# Side-chain edits in a minibinder against an Asp23/Gls24 family protein

The target is an Asp23/Gls24 family envelope stress response protein from Peptostreptococcaceae, possibly a single domain of it.

Target sequence: MENNNCGQIKISNEVVSTIAWIAALEVEGVESSQSIADKLLKNNGVKIQLEEEVVTVDIMVVVKFGFAIPDVAFKVQENVKNAVETMTGLDVSQVNIHVQGVSFKKDKEEAKKN

Starting binder sequence: SSSAKVRRRLRKAMIEALEEVIEKIDDDDEKFDVKVAVEDEDGTPFGIILDGFPKEILKMILKELKSN

Computed backbone of the complex, before any changes:
Amino acid sequence: MENNNCGQIKISNEVVSTIAWIAALEVEGVESSQSIADKLLKNNGVKIQLEEEVVTVDIMVVVKFGFAIPDVAFKVQENVKNAVETMTGLDVSQVNIHVQGVSFKKDKEEAKKN
Amino acid sequence: SSSAKVRRRLRKAMIEALEEVIEKIDDDDEKFDVKVAVEDEDGTPFGIILDGFPKEILKMILKELKSN
């Protein structure tokens, strides 16, 4: 019985981009509201270049007001690299974080209903 | 502490890049990219691009970075 589908699974750009995107949105200070996240994804918010198990990641984010861009970007790079390498075994050779804007809402207004 | 060193280098690099770009902008209505690259603790290159920001927003970002 031949079942070639159960062999080795290649990592696709789509899988890597999904892992990277989720990891970026987990970072405190990254705007993760559904409306903003959907807009970024529609505009190629994650780009993956995969070559010989080496990955370059380009991610679009919006930074929440009140957070320092360098600190947020560092945490995004750290979390994305760790998630991609851990979950796929690929080597992340570069992460580029494209800051598209800064949101003006503060967390207090969204949290006051709780 | 190694992450703190990377963050300090990144902040300094961003300030320098913003100052350079802002000095070169002649038209207040144009939007510009600011690009910064550093290496993380493992030596992995990592870039930040402020994508298509007007000069006045770049100035606000610079002022905020310098005040901290």

All structures and binding outcomes here are computer predictions, and none is a measurement.

## Binder helix 1 and strand 2

The first variant changes R to L at position 7, in binder helix 1, where the arginine forms a salt bridge with target D71 and lies against target F74. It scores level with the parent (the best design so far, here the starting sequence) and is not kept. Leucine retains the F74 contact, and binder R11 takes over the bridge to D71, which may offset the loss.

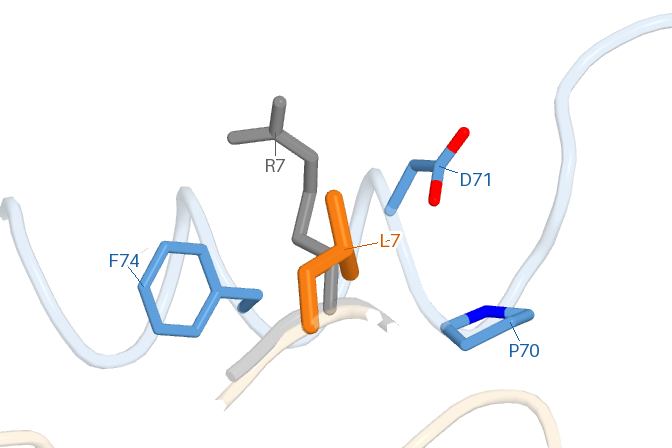
R to L at position 7 near target P70, D71 and F74, with the old side chain in gray, the new one in orange and target residues in blue. The close-ups each come from a single predicted structure, whose polar contacts are dashed; a bond that most other predictions lack is treated as absent in the text.

In binder strand 2, L50 rests against target I69 and V99. With L to Y at position 50, predicted affinity falls sharply. Tyrosine reaches the same residues, so the contacts alone do not explain the drop. Its rigid ring and polar hydroxyl may fit poorly between these aliphatic side chains.

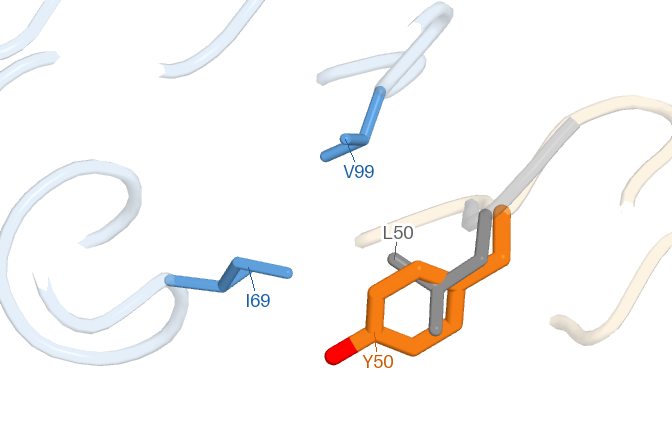
L to Y at position 50, shown with target I69 and V99.

The edit L to A at position 50 replaces the same leucine beside I69 and V99. This variant ranks far worse than the parent. Alanine loses I69 and only grazes V99, and binder D51 no longer nestles against target Q100. Together, these variants suggest a site that needs filling by a nonpolar side chain of about leucine's size and shape.

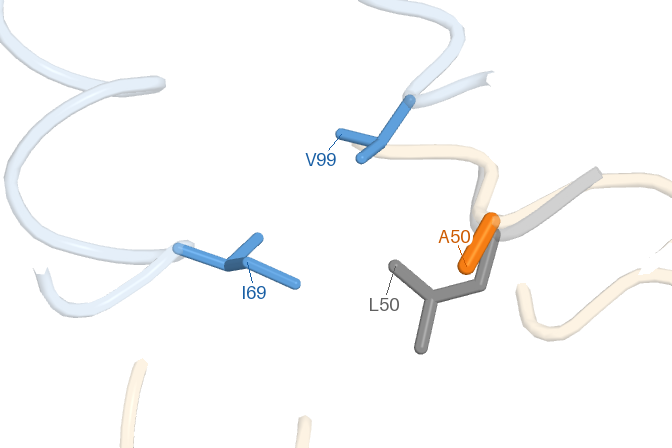
L to A at position 50, shown with target I69 and V99.

Binder I49 makes backbone hydrogen bonds with target I97 and V99, while its side chain touches target H98. The variant with I to E at position 49 scores about the same as the parent, which is retained. Glutamate preserves these contacts and adds a hydrogen bond to H98, while binder D40 loses its packing against target Q77. The position seems to contribute mainly through its backbone.

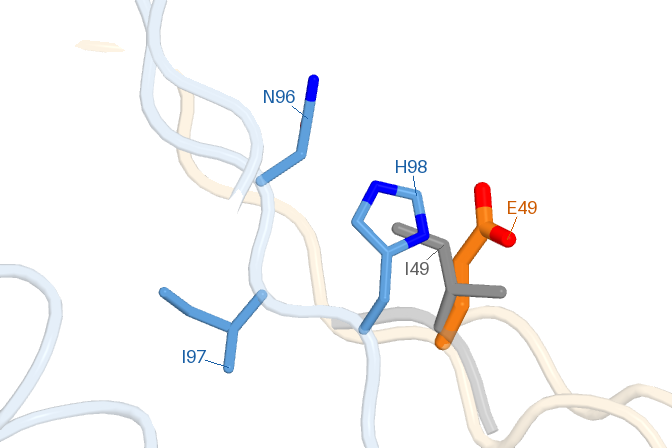
I to E at position 49 alongside target N96, I97 and H98.

## Around target F74, Q77 and V95

The edit V to A at position 6 shortens a helix 1 side chain that contacts target F74. Predicted affinity falls. Alanine still touches the ring but presumably covers less of it, and the backbone hydrogen bond between binder P45 and target V95 disappears.

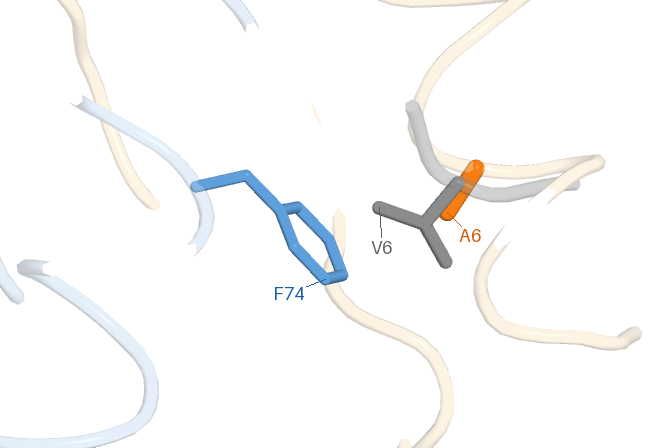
V to A at position 6 next to target F74.

On strand 2, binder F46 sits against target F74 and Q77, and F to Y at position 46 adds a hydroxyl to its ring. The variant scores below the parent. Tyrosine keeps both partners, but its surroundings shift: binder L10 moves from target P70 to F74, I48 reaches P70, and the G47 backbone hydrogen-bonds to Q77 as D40 lets go of it. The hydroxyl may be awkward to accommodate here.

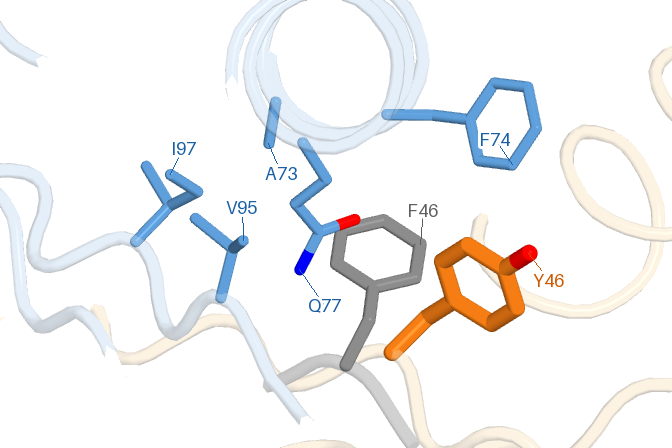
F to Y at position 46 among target A73, F74, Q77, V95 and I97.

Binder D40, in strand 1, touches and hydrogen-bonds to target Q77 and forms a salt bridge with target K81. Changing D to W at position 40 brings a large fall in predicted affinity. Tryptophan contacts F74 and Q77 and still hydrogen-bonds to the latter, but the salt bridge is gone. So are the polar links from binder D42 and T44 to K81, and the P45 backbone bond to V95. The bulky indole probably disturbs this whole polar corner.

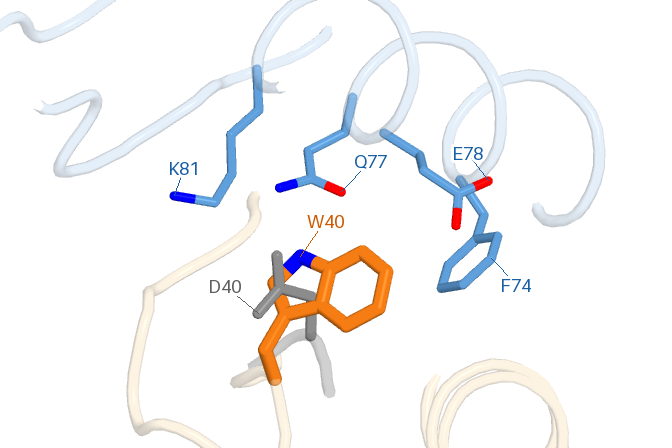
D to W at position 40 with target F74, Q77, E78 and K81.

Near the start of strand 2, binder P45 leans on target Q94 and makes a backbone hydrogen bond with V95. The variant with P to K at position 45 ranks better and becomes the parent. Lysine keeps both contacts and adds a backbone hydrogen bond with target S93. Unlike proline, it has a backbone NH to donate, so the gain plausibly comes from longer strand pairing more than from charge. Elsewhere, binder S3 now hydrogen-bonds to target E78, R11 bridges to D71 and F46 reaches K81. Binder L10 leaves P70, M14 leaves I69, and D40 loses its hydrogen bond to Q77.

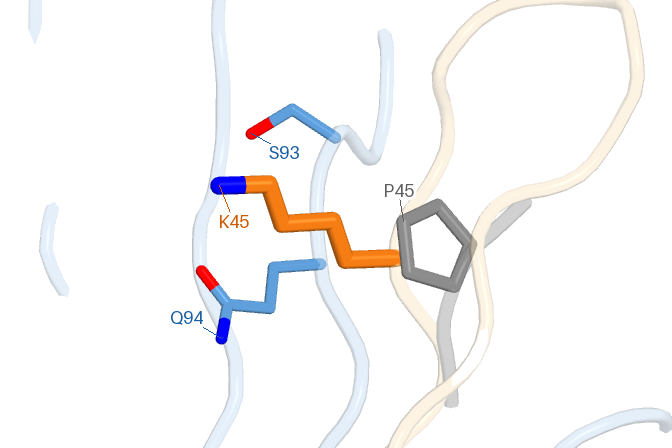
P to K at position 45 beside target S93 and Q94.

## The contact face of binder helix 1

In this parent, binder L10 touches target F74. The edit L to Q at position 10 leaves predicted affinity essentially unchanged and is not carried forward. Glutamine gives up F74 and hydrogen-bonds to target Q77, apparently an even exchange of nonpolar for polar contact.

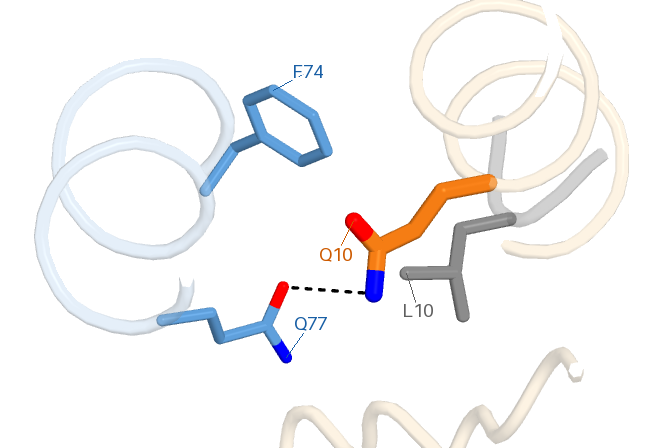
L to Q at position 10 with target F74 and Q77.

Binder S3 hydrogen-bonds to target E78 near the start of the helix. With S to N at position 3, the variant ranks alongside the parent, so serine stays. Asparagine maintains the hydrogen bond and also lies against F74 and E78. Either small polar residue seems adequate here.

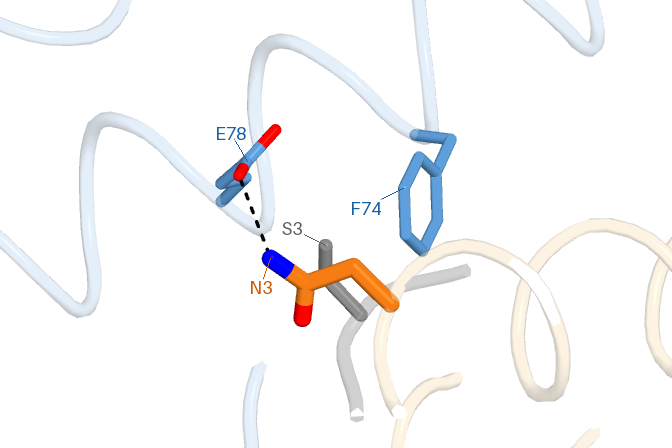
S to N at position 3 near target F74 and E78.

## Strand 2 side chains facing the target helix

The edit I to W at position 48 enlarges a binder side chain that contacts target A73 and F74. Predicted affinity falls. Tryptophan keeps A73, trades F74 for P70 and hydrogen-bonds to Q77. Binder I49 gains contact with target N96 and D51 hydrogen-bonds to H98, but the R11 salt bridge to D71 breaks. The indole may be too large to fit without displacing its neighbors.

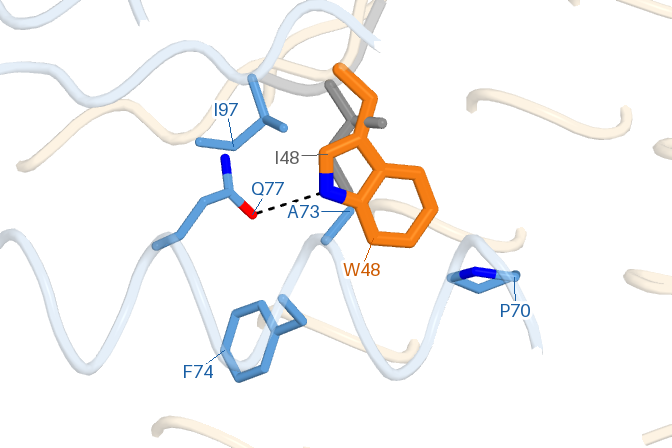
I to W at position 48 among target P70, A73, F74, Q77 and I97.

The same isoleucine, against A73 and F74, is trimmed by I to A at position 48. This variant scores below the parent. Alanine makes only glancing contact with target A73, Q77 and I97. Binder L50 gains contact with I69, but T44, F46 and E64 lose target S93, K81 and A68, respectively. With both a larger and a smaller residue ranking worse, a medium-sized hydrophobic side chain appears to fit best.

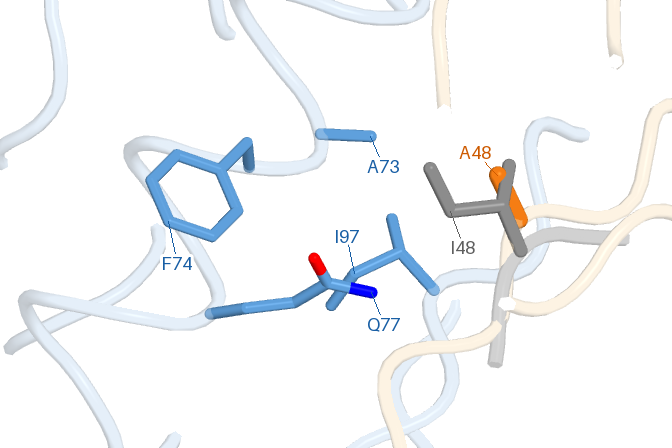
I to A at position 48 among target A73, F74, Q77 and I97.

Binder F46 now lies against target Q77 and K81, and F to A at position 46 removes its ring. The variant ranks worse. Alanine touches F74 and Q77, and binder D40 picks up contact with F74, a hydrogen bond to Q77 and a salt bridge with K81. However, the G47 backbone loses its hydrogen bonds to target Q77 and N96, and E64 leaves A68. Given the earlier tyrosine result, this site seems to prefer a large ring without a polar tip.

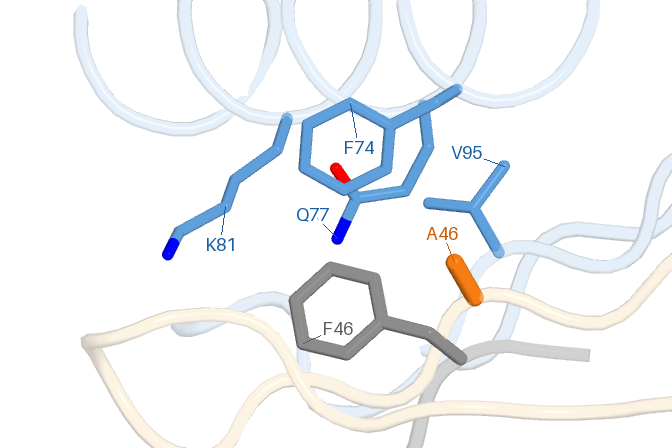
F to A at position 46 with target F74, Q77, K81 and V95.

## The binder helices and the strand edge

In binder helix 2, E64 touches A68 in a target loop. With E to I at position 64, predicted affinity rises, and the variant is adopted as the parent. Isoleucine settles against target G66. Binder R11 and I48 gain contact with P70, and F46 shifts from K81 to F74. The loop, from F65 to A68, is nonpolar and probably suits a hydrocarbon side chain better than a carboxylate.

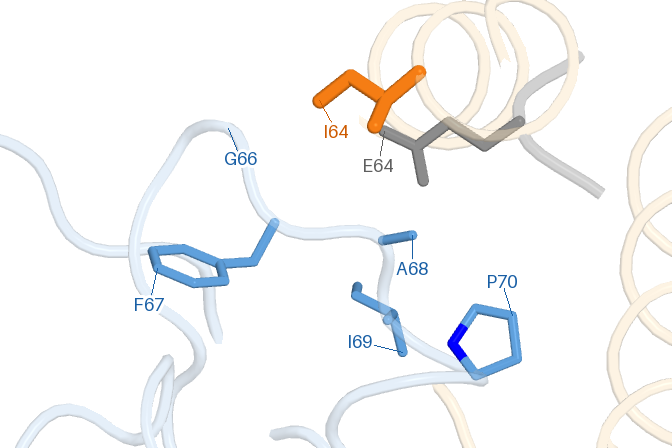
E to I at position 64 along target G66, F67, A68, I69 and P70.

The edit I to L at position 49 returns to the binder residue that pairs with the backbone of target I97 and V99 and touches H98. The ranking hardly moves, and isoleucine is retained. Leucine reproduces all these contacts. As with glutamate, the backbone pairing seems to matter more than the side chain.

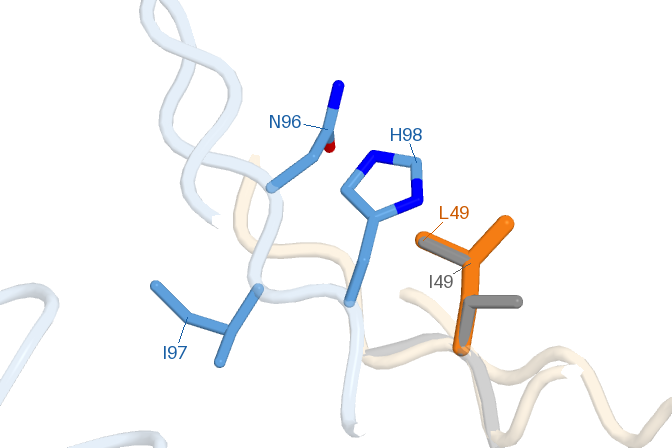
I to L at position 49 alongside target N96, I97 and H98.

The edit R to L at position 7 is now made in the parent carrying K45 and I64, where R7 contacts only target F74. The variant scores above this parent and replaces it. Leucine lies against P70 and D71 as well as F74. The same edit was neutral in the starting design, where it removed a salt bridge and touched only F74. Here binder R11 already pairs with D71, so leucine likely adds packing without sacrificing a charge pair.

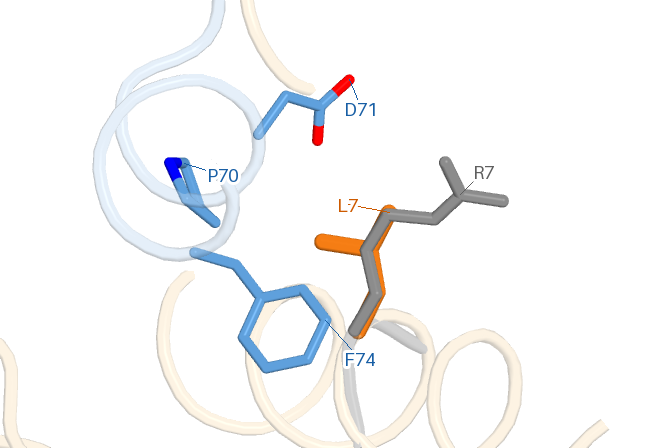
R to L at position 7 in the current parent, with target P70, D71 and F74.

## The complete interface

This last variant is the best overall. It carries R to L at position 7, P to K at position 45 and E to I at position 64, and it ranks far better than the start, with a confidently predicted interface.

Final binder sequence: SSSAKVLRRLRKAMIEALEEVIEKIDDDDEKFDVKVAVEDEDGTKFGIILDGFPKEILKMILKILKSN

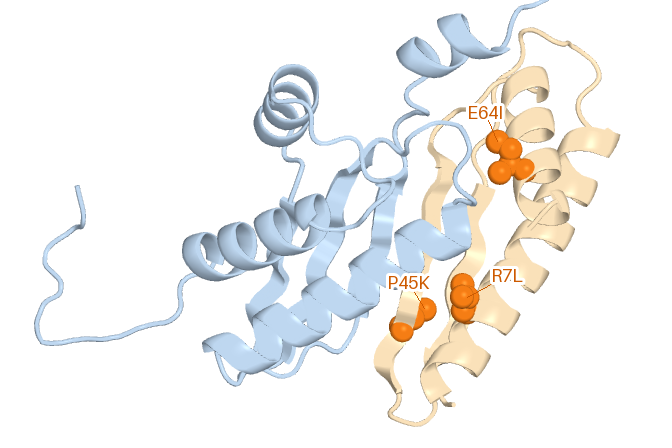
The final complex, with the target in pale blue, the binder in pale orange and the side chains that differ from the start as orange spheres.

The predictions favor a binder strand that pairs with target S93 to V99 through the backbones of positions 45, 47, 49 and 51. Position 45 does better with a residue that has a backbone NH, while position 49 accepts isoleucine, leucine or glutamate. The side chains facing the target helix are more constrained: phenylalanine at 46 against F74 and Q77, isoleucine at 48 against P70 and A73, and leucine at 50 against I69 and V99.

On helix 1, the predictions favor aliphatic residues at 6 and 7 over target F74 and P70, with R11 supplying the partner for D71. Positions 3 and 10 tolerate the polar residues tried. On helix 2, they favor a nonpolar side chain at 64 beside target F65 and G66. They weigh against proline at 45, alanine at 6, 46, 48 or 50, tyrosine at 46 or 50, and tryptophan at 40 or 48, with the largest predicted losses at positions 40 and 50.